# Minibinder design against a Ruegeria conchae DUF6455 protein

The target is a DUF6455 domain-containing protein from Ruegeria conchae.

Target sequence: MPQLGRIMPHFHLVQRMARAIGADVVAAHRNGRLEQQDWAQMIHACRGCEWAHACTDWLHKNENVEKAPVACPNRAMFAAIKVGSNG

Starting binder: PSKKERRRLKRARRKAKRIIKKAEKISKGKSKLAAMRREDLAPYGMLYDYYLKSFASDLAEEVVEEMREFLKEMRRAKKAEKKRLAAQ

Predicted structure:
Amino acid sequence: MPQLGRIMPHFHLVQRMARAIGADVVAAHRNGRLEQQDWAQMIHACRGCEWAHACTDWLHKNENVEKAPVACPNRAMFAAIKVGSNG
Amino acid sequence: PSKKERRRLKRARRKAKRIIKKAEKISKGKSKLAAMRREDLAPYGMLYDYYLKSFASDLAEEVVEEMREFLKEMRRAKKAEKKRLAAQ
């Protein structure tokens, strides 16, 4: 059984990724497009990510990018969040 | 959930309410933490609320502690902004 990462470091990684790609989590929640359970699931998915250590380096090198990297387990959810923000 | 778990969650809820109340009090100061974005706390609140509903008290407590650290950061940012405005 894979070992899950700690919750708060991964909370911050998901937040940093959202900012890097322009996914407005707060707006999505306010508009009903992202429920509390969905947010917790995104963090849980990040906790199971094998790419998580490399994710930090990616975030240092990439700002204002259109899409989350292919390796990110939340790539699809981030795309859904952005639809409401960017049109 | 056990009675012990319910008591832990109740205590965590009180801690979270205190933190949020302090953040709101900072926000009611002359504008800036009033302009402080309640939105900056929302991602923490969403996670915290989910863990409360799921009776995950250890995780809820971890989020509360991180909210405390975020509150400290909000206070520092307010002080820095005030200093920057005073220098104009």

All structures and outcomes here are computed predictions, with no experimental check.

## 1. L47F and K53E

In binder helix 2, L47 rests against target I7, F11, A40 and I43, while K53 grazes target Q36. L47F with K53E is predicted to compromise affinity severely. No reliable pose emerges. The ring may crowd this hydrophobic patch, though the charge reversal could also matter.

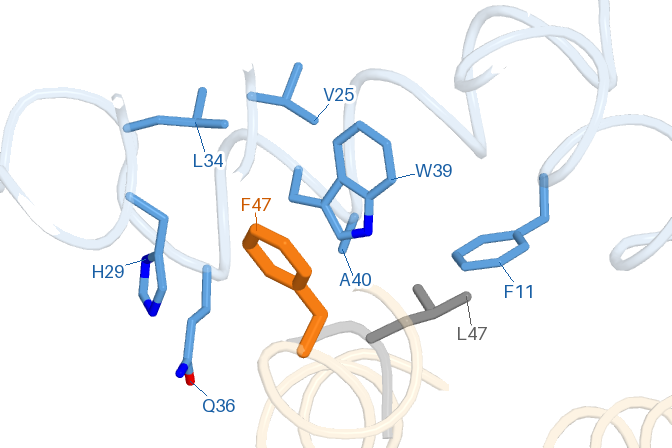
L47F near target F11, W39 and A40, with the old side chain gray, the new one orange and target residues blue. These views use one predicted model apiece and draw its polar contacts as dashes; the text counts only contacts that most of the models share.

## 2. D49E and E66L

Binder D49 hydrogen-bonds to target Q36, and E66, in helix 3, contacts target M8 and hydrogen-bonds to H12. In the D49E/E66L variant, modelled binding is much weaker than in the current lead, still the starting design. Both hydrogen bonds vanish, and L66 lies against target M8 and F11. Binder Y44 loses target M8, and L47 trades target I7 for W39, so disturbed packing may contribute.

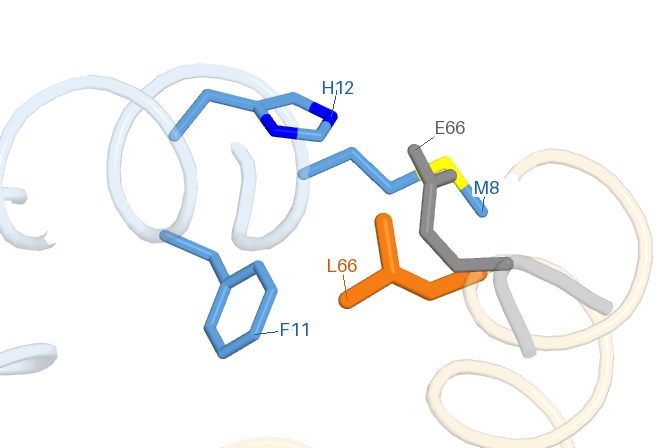
E66L with target M8, F11 and H12.

## 3. E39R and P43L

In helix 2, binder E39 brushes target V26, while P43 meets target F11, Q15, V26 and W39. According to the prediction, E39R/P43L binds better, and it becomes the current lead. L43 exchanges target Q15 for V25 and keeps a backbone hydrogen bond to W39, plausibly filling this nonpolar site better. R39 only skims target D24 and V26. Binder D40 gains a hydrogen bond to target Q15, while L47 loses I7.

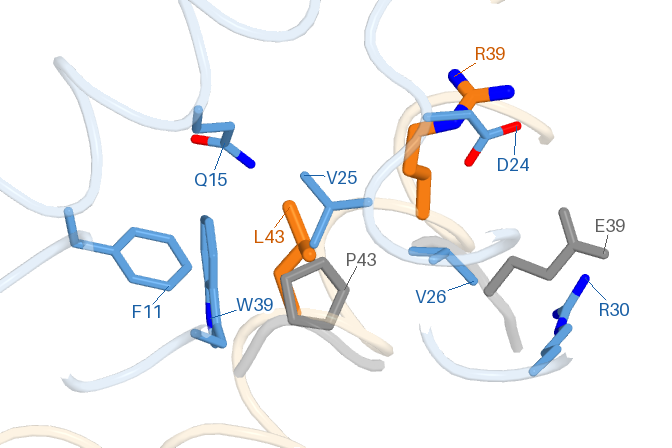
P43L and E39R with target F11, D24, V25, V26 and W39.

## 4. L43R and V63I

Binder L43 sits among target F11, V25, V26 and W39, and V63, in helix 3, just reaches target M8. L43R with V63I sharply compromises predicted affinity. The complex has no dependable pose. Burying a charge among nonpolar side chains is the likelier cause, although the replacements are not tested separately.

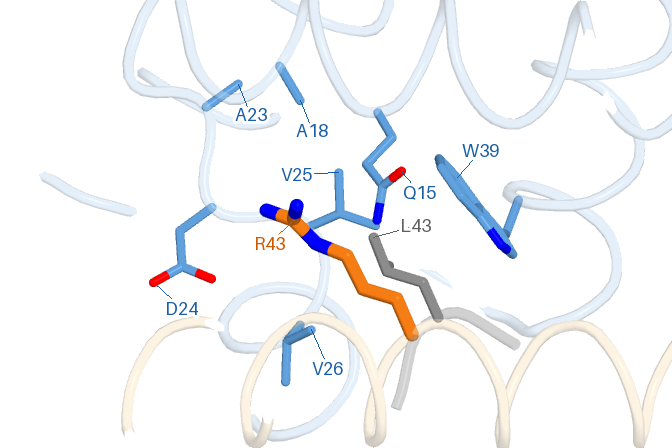
L43R laid onto the earlier design's pose, near target V25, V26 and W39.

## 5. R39E, D40E and D49N

Binder R39 skims target D24 and V26, while D40 and D49 hydrogen-bond to target Q15 and Q36, respectively. In the R39E/D40E/D49N variant, computed binding is stronger, and all three replacements carry forward. E40 keeps its hydrogen bond and also lies along target Q15, which L43 now contacts too. E39 settles against target V26 despite the like charge of D24, and N49 only grazes Q36. Closer packing may outweigh these electrostatic costs.

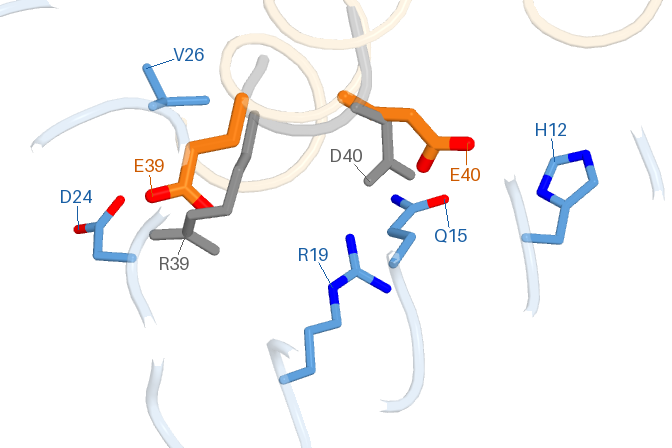
D40E and R39E with target Q15, R19, D24 and V26.

## 6. A42R and E66Y

Binder A42, in helix 2, touches target V26, and E66 contacts target M8 and hydrogen-bonds to H12. According to the prediction, A42R/E66Y binds worse than the current lead. R42 retains V26 but approaches target R30, possibly causing repulsion. Y66 retains M8 and hydrogen-bonds to target R6 instead of H12.

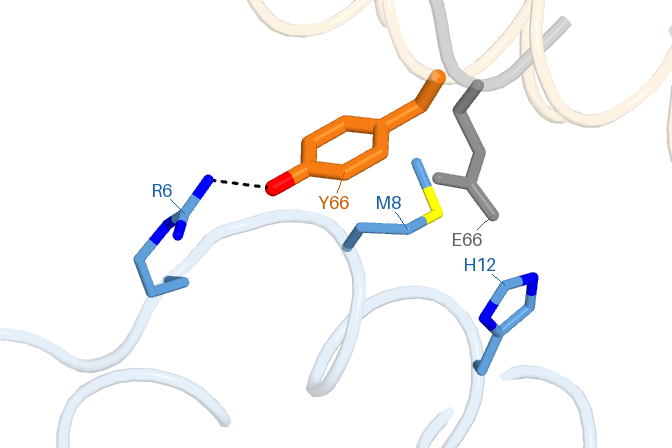
E66Y with target R6, M8 and H12.

## 7. E39M and N49T

Binder E39 lies against target V26 near D24, and N49 brushes target Q36. Together, E39M and N49T are expected to cut affinity heavily. The binder docks differently, with M39 just reaching target F11 and T49 making no lasting contact. Removing the like-charge pairing does not suffice, and the contacts leave the shift unexplained.

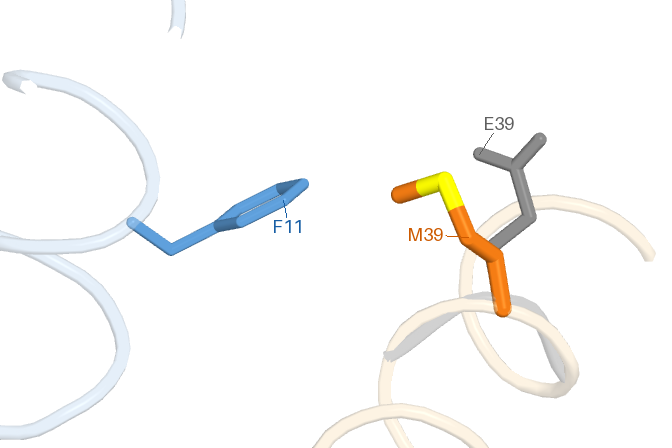
E39M near target F11, with the old binder laid onto the new pose.

## 8. E39Y and L59I

Binder E39 contacts target V26, while L59, in helix 3, grazes target I7. In the E39Y/L59I variant, predicted binding is weaker than in the current lead. Yet Y39 rests against target D24 and V26 and hydrogen-bonds to D24 and the backbone of V25 and V26. I59 still grazes I7. These richer contacts do not explain the decline.

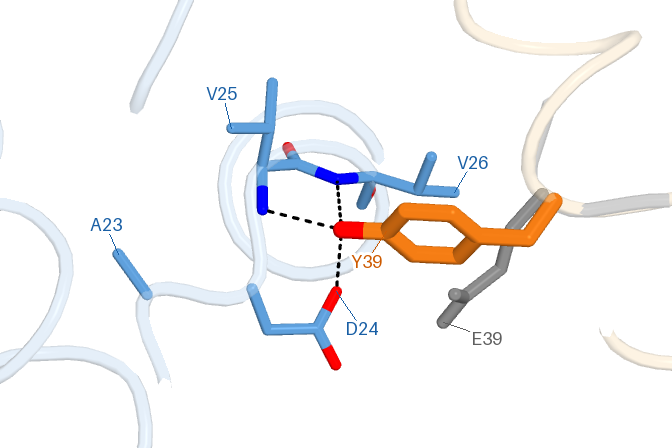
E39Y with target D24, V25 and V26.

## 9. K53N and E66Q

Binder K53 now hydrogen-bonds to target Q36, and E66 to target H12. According to the prediction, K53N/E66Q binds about as well as the current lead, which stays in place. Both hydrogen bonds disappear, as does the one from binder E40 to target Q15, while Q66 still contacts M8. These bonds therefore seem dispensable here, perhaps because water can replace them.

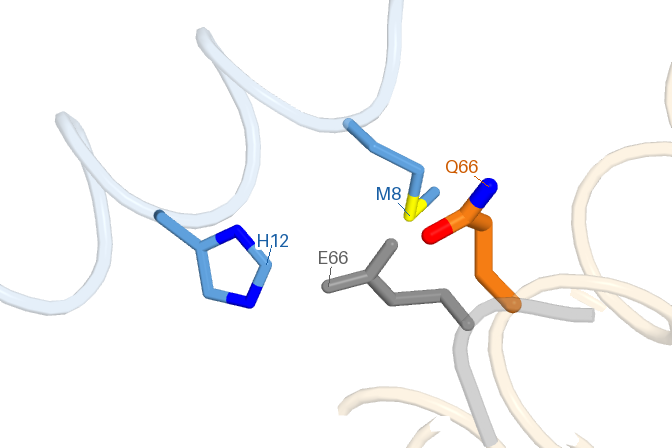
E66Q with target M8 and H12.

## 10. L59E and A80E

In helix 3, binder L59 only brushes target I7, and A80 has no lasting contact with the target. L59E with A80E boosts predicted affinity, and both are kept. E59 lies more fully against I7, perhaps through its methylene groups. E80 stays off the interface, though an indirect effect on the helix is possible.

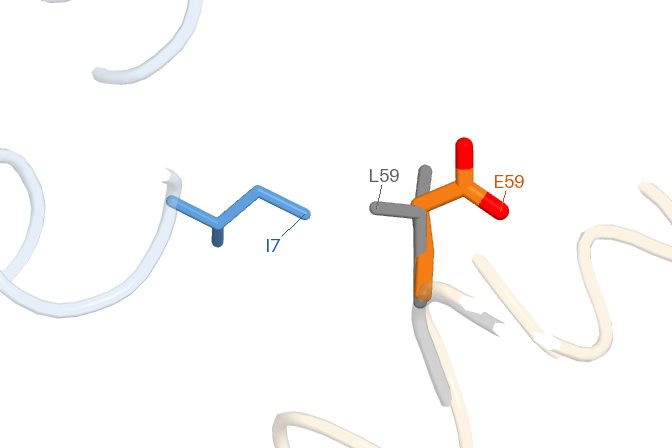
L59E beside target I7.

## 11. E40T and M46S

Binder E40 lies along target Q15, and M46, in helix 2, spans target H29, Q36 and W39. In the E40T/M46S variant, modelled binding is far weaker than in the current lead. T40 meets target F11 and hydrogen-bonds to Q15, while S46 reaches only H29, forming a hydrogen bond. Binder A42 loses target V26, and E66 its bond to H12. The new polar contacts probably cannot replace methionine's coverage of target W39.

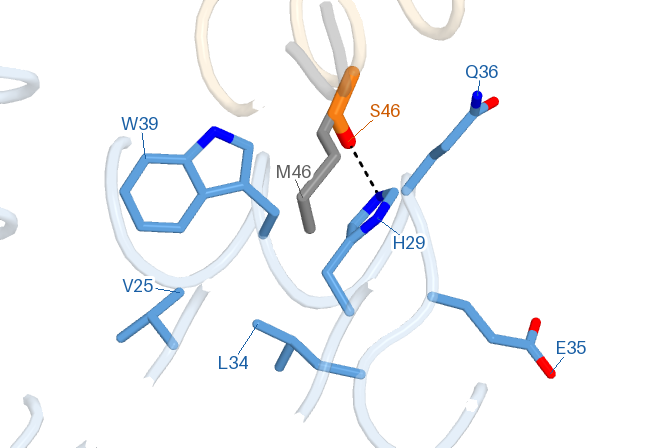
M46S with target H29, Q36 and W39.

## 12. L47Q, E59K and E62H

Binder L47 contacts target F11, A40 and I43, while in helix 3 E59 meets target I7 and E62 meets I7 and M8. According to the prediction, L47Q/E59K/E62H binds far worse than the current lead. Q47 loses target A40, K59 approaches the like-charged target R47, and H62 keeps only M8. Binder Y51 also loses target I7, and E66 its bond to H12. An amide in the hydrophobic patch and charge repulsion are both plausible costs.

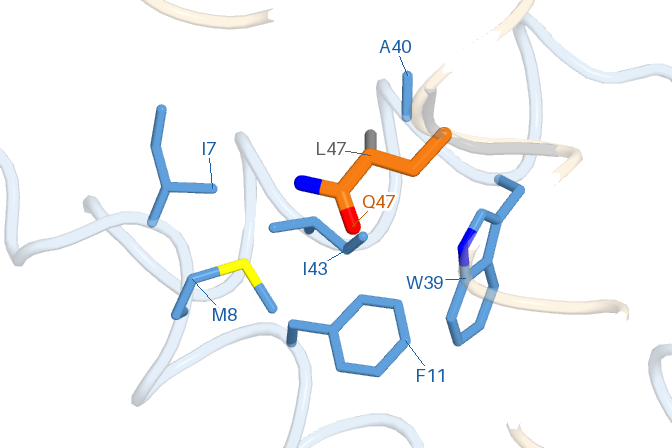
L47Q with target F11, A40 and I43.

## 13. N49D and Y51G

In helix 2, binder N49 now rests against target Q36, and Y51 against target I7. N49D with Y51G greatly compromises computed affinity. D49 hydrogen-bonds to Q36 in place of K53, while G51 makes no lasting contact. Binder F55 takes over target I7 from Y51 and E59, and L47 loses target A40. New salt bridges, from binder E59 to target R47 and binder E62 to target R6, do not compensate. Since earlier leads tolerate D49, suspicion falls on glycine, which removes the ring and may loosen the helix.

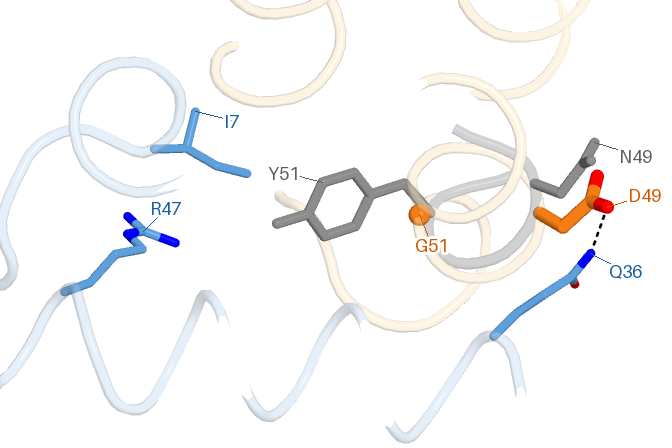
N49D and Y51G with target I7, Q36 and R47.

## 14. L43I and E62M

Binder L43 contacts target F11, Q15, V25, V26 and W39, and E62 contacts target I7 and M8. In the L43I/E62M variant, expected binding is weaker than in the current lead. The pose shifts, placing I43 against target M8 and F11, and M62 against target L4. Isoleucine branches closer to the backbone and may fit leucine's site poorly, though M62 could also drive the move.

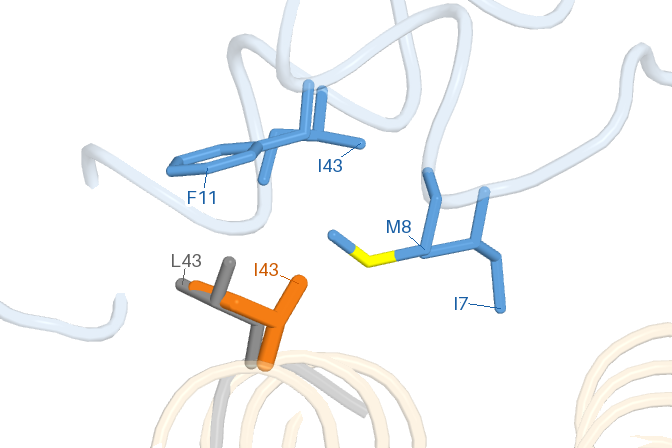
L43I near target M8 and F11, with the old binder laid onto the new pose.

## 15. Y44I, E59F and E66K

Binder Y44, in helix 2, covers target M8 and F11, E59 meets target I7, and E66 contacts target M8 and H12. According to the prediction, Y44I/E59F/E66K binds much worse than the current lead. No trustworthy pose results, so the cause is uncertain. Losing the aromatic ring at 44 could matter, as could removing acidic groups from helix 3.

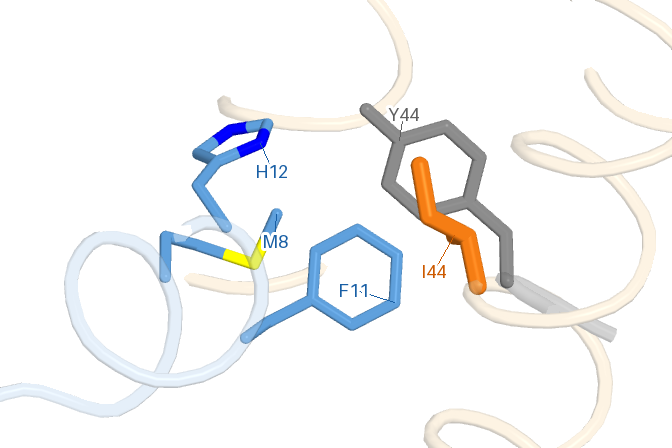
Y44I with target M8, F11 and H12.

## 16. Y48L and E66D

Binder Y48, in helix 2, has no lasting target contact, while E66 touches target M8 and hydrogen-bonds to H12. Y48L with E66D boosts predicted affinity, and both are kept. D66 preserves both interactions, and L48 remains off the interface. Binder V63 now lies against target M8, while E62 loses I7. The shorter acid may let helix 3 settle closer to M8, but L48 could act indirectly.

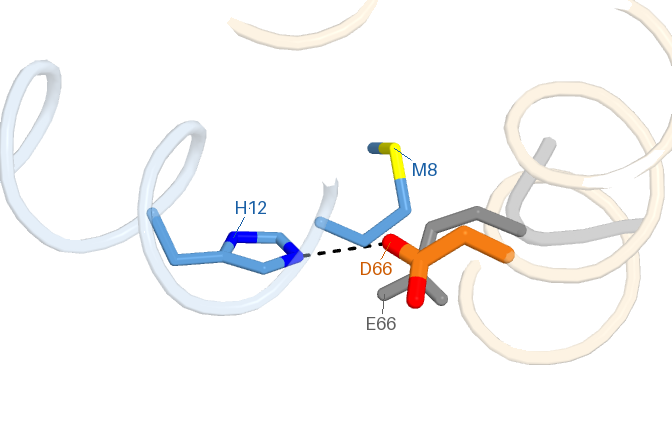
E66D with target M8 and H12.

## The resulting design

Candidate 16 is the best overall. It carries D40E, P43L, Y48L, D49N, L59E, E66D and A80E, with position 39 back at glutamate. It is predicted to bind far better than the starting design, with a confidently modelled interface.

Final binder: PSKKERRRLKRARRKAKRIIKKAEKISKGKSKLAAMRREELALYGMLLNYYLKSFASDEAEEVVEDMREFLKEMRRAKKEEKKRLAAQ

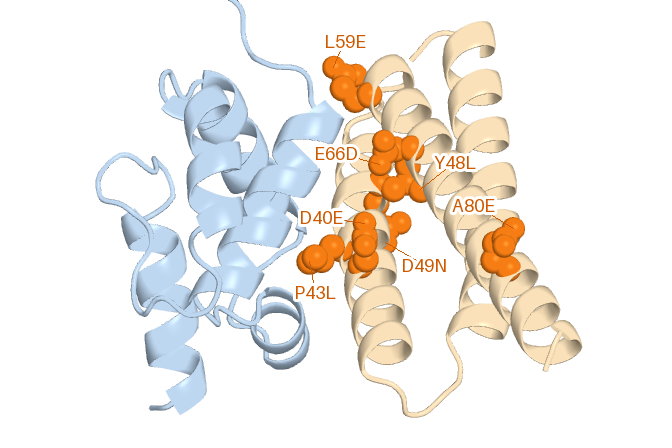
The final complex, with the target pale blue, the binder pale orange and side chains that differ from the start as orange spheres.

## What this target wants

The predictions favor a hydrophobic face on binder helix 2. Leucine suits position 43, among target F11, V25, V26 and W39, and position 47, against target F11, A40 and I43. Binder M46 covers target H29 and W39, and A42 meets target V26. Binder Y44 lies against target M8 and F11, Y50 against target Q36, Q37 and A40, and Y51 against target I7.

Around this face, the favored design uses acidic side chains: binder E40 at target Q15, E59 at target I7, and D66 at target M8 and H12. Binder E39 is tolerated near target D24. Extra hydrogen bonds or salt bridges do not ensure better predicted binding.

The predictions disfavor replacing leucine at binder 43 or 47, shrinking 44, 46 or 51, putting positive charges near target R30 or R47, and using leucine, tyrosine or lysine at binder 66. Every candidate combines replacements, so these preferences for single positions remain inferences.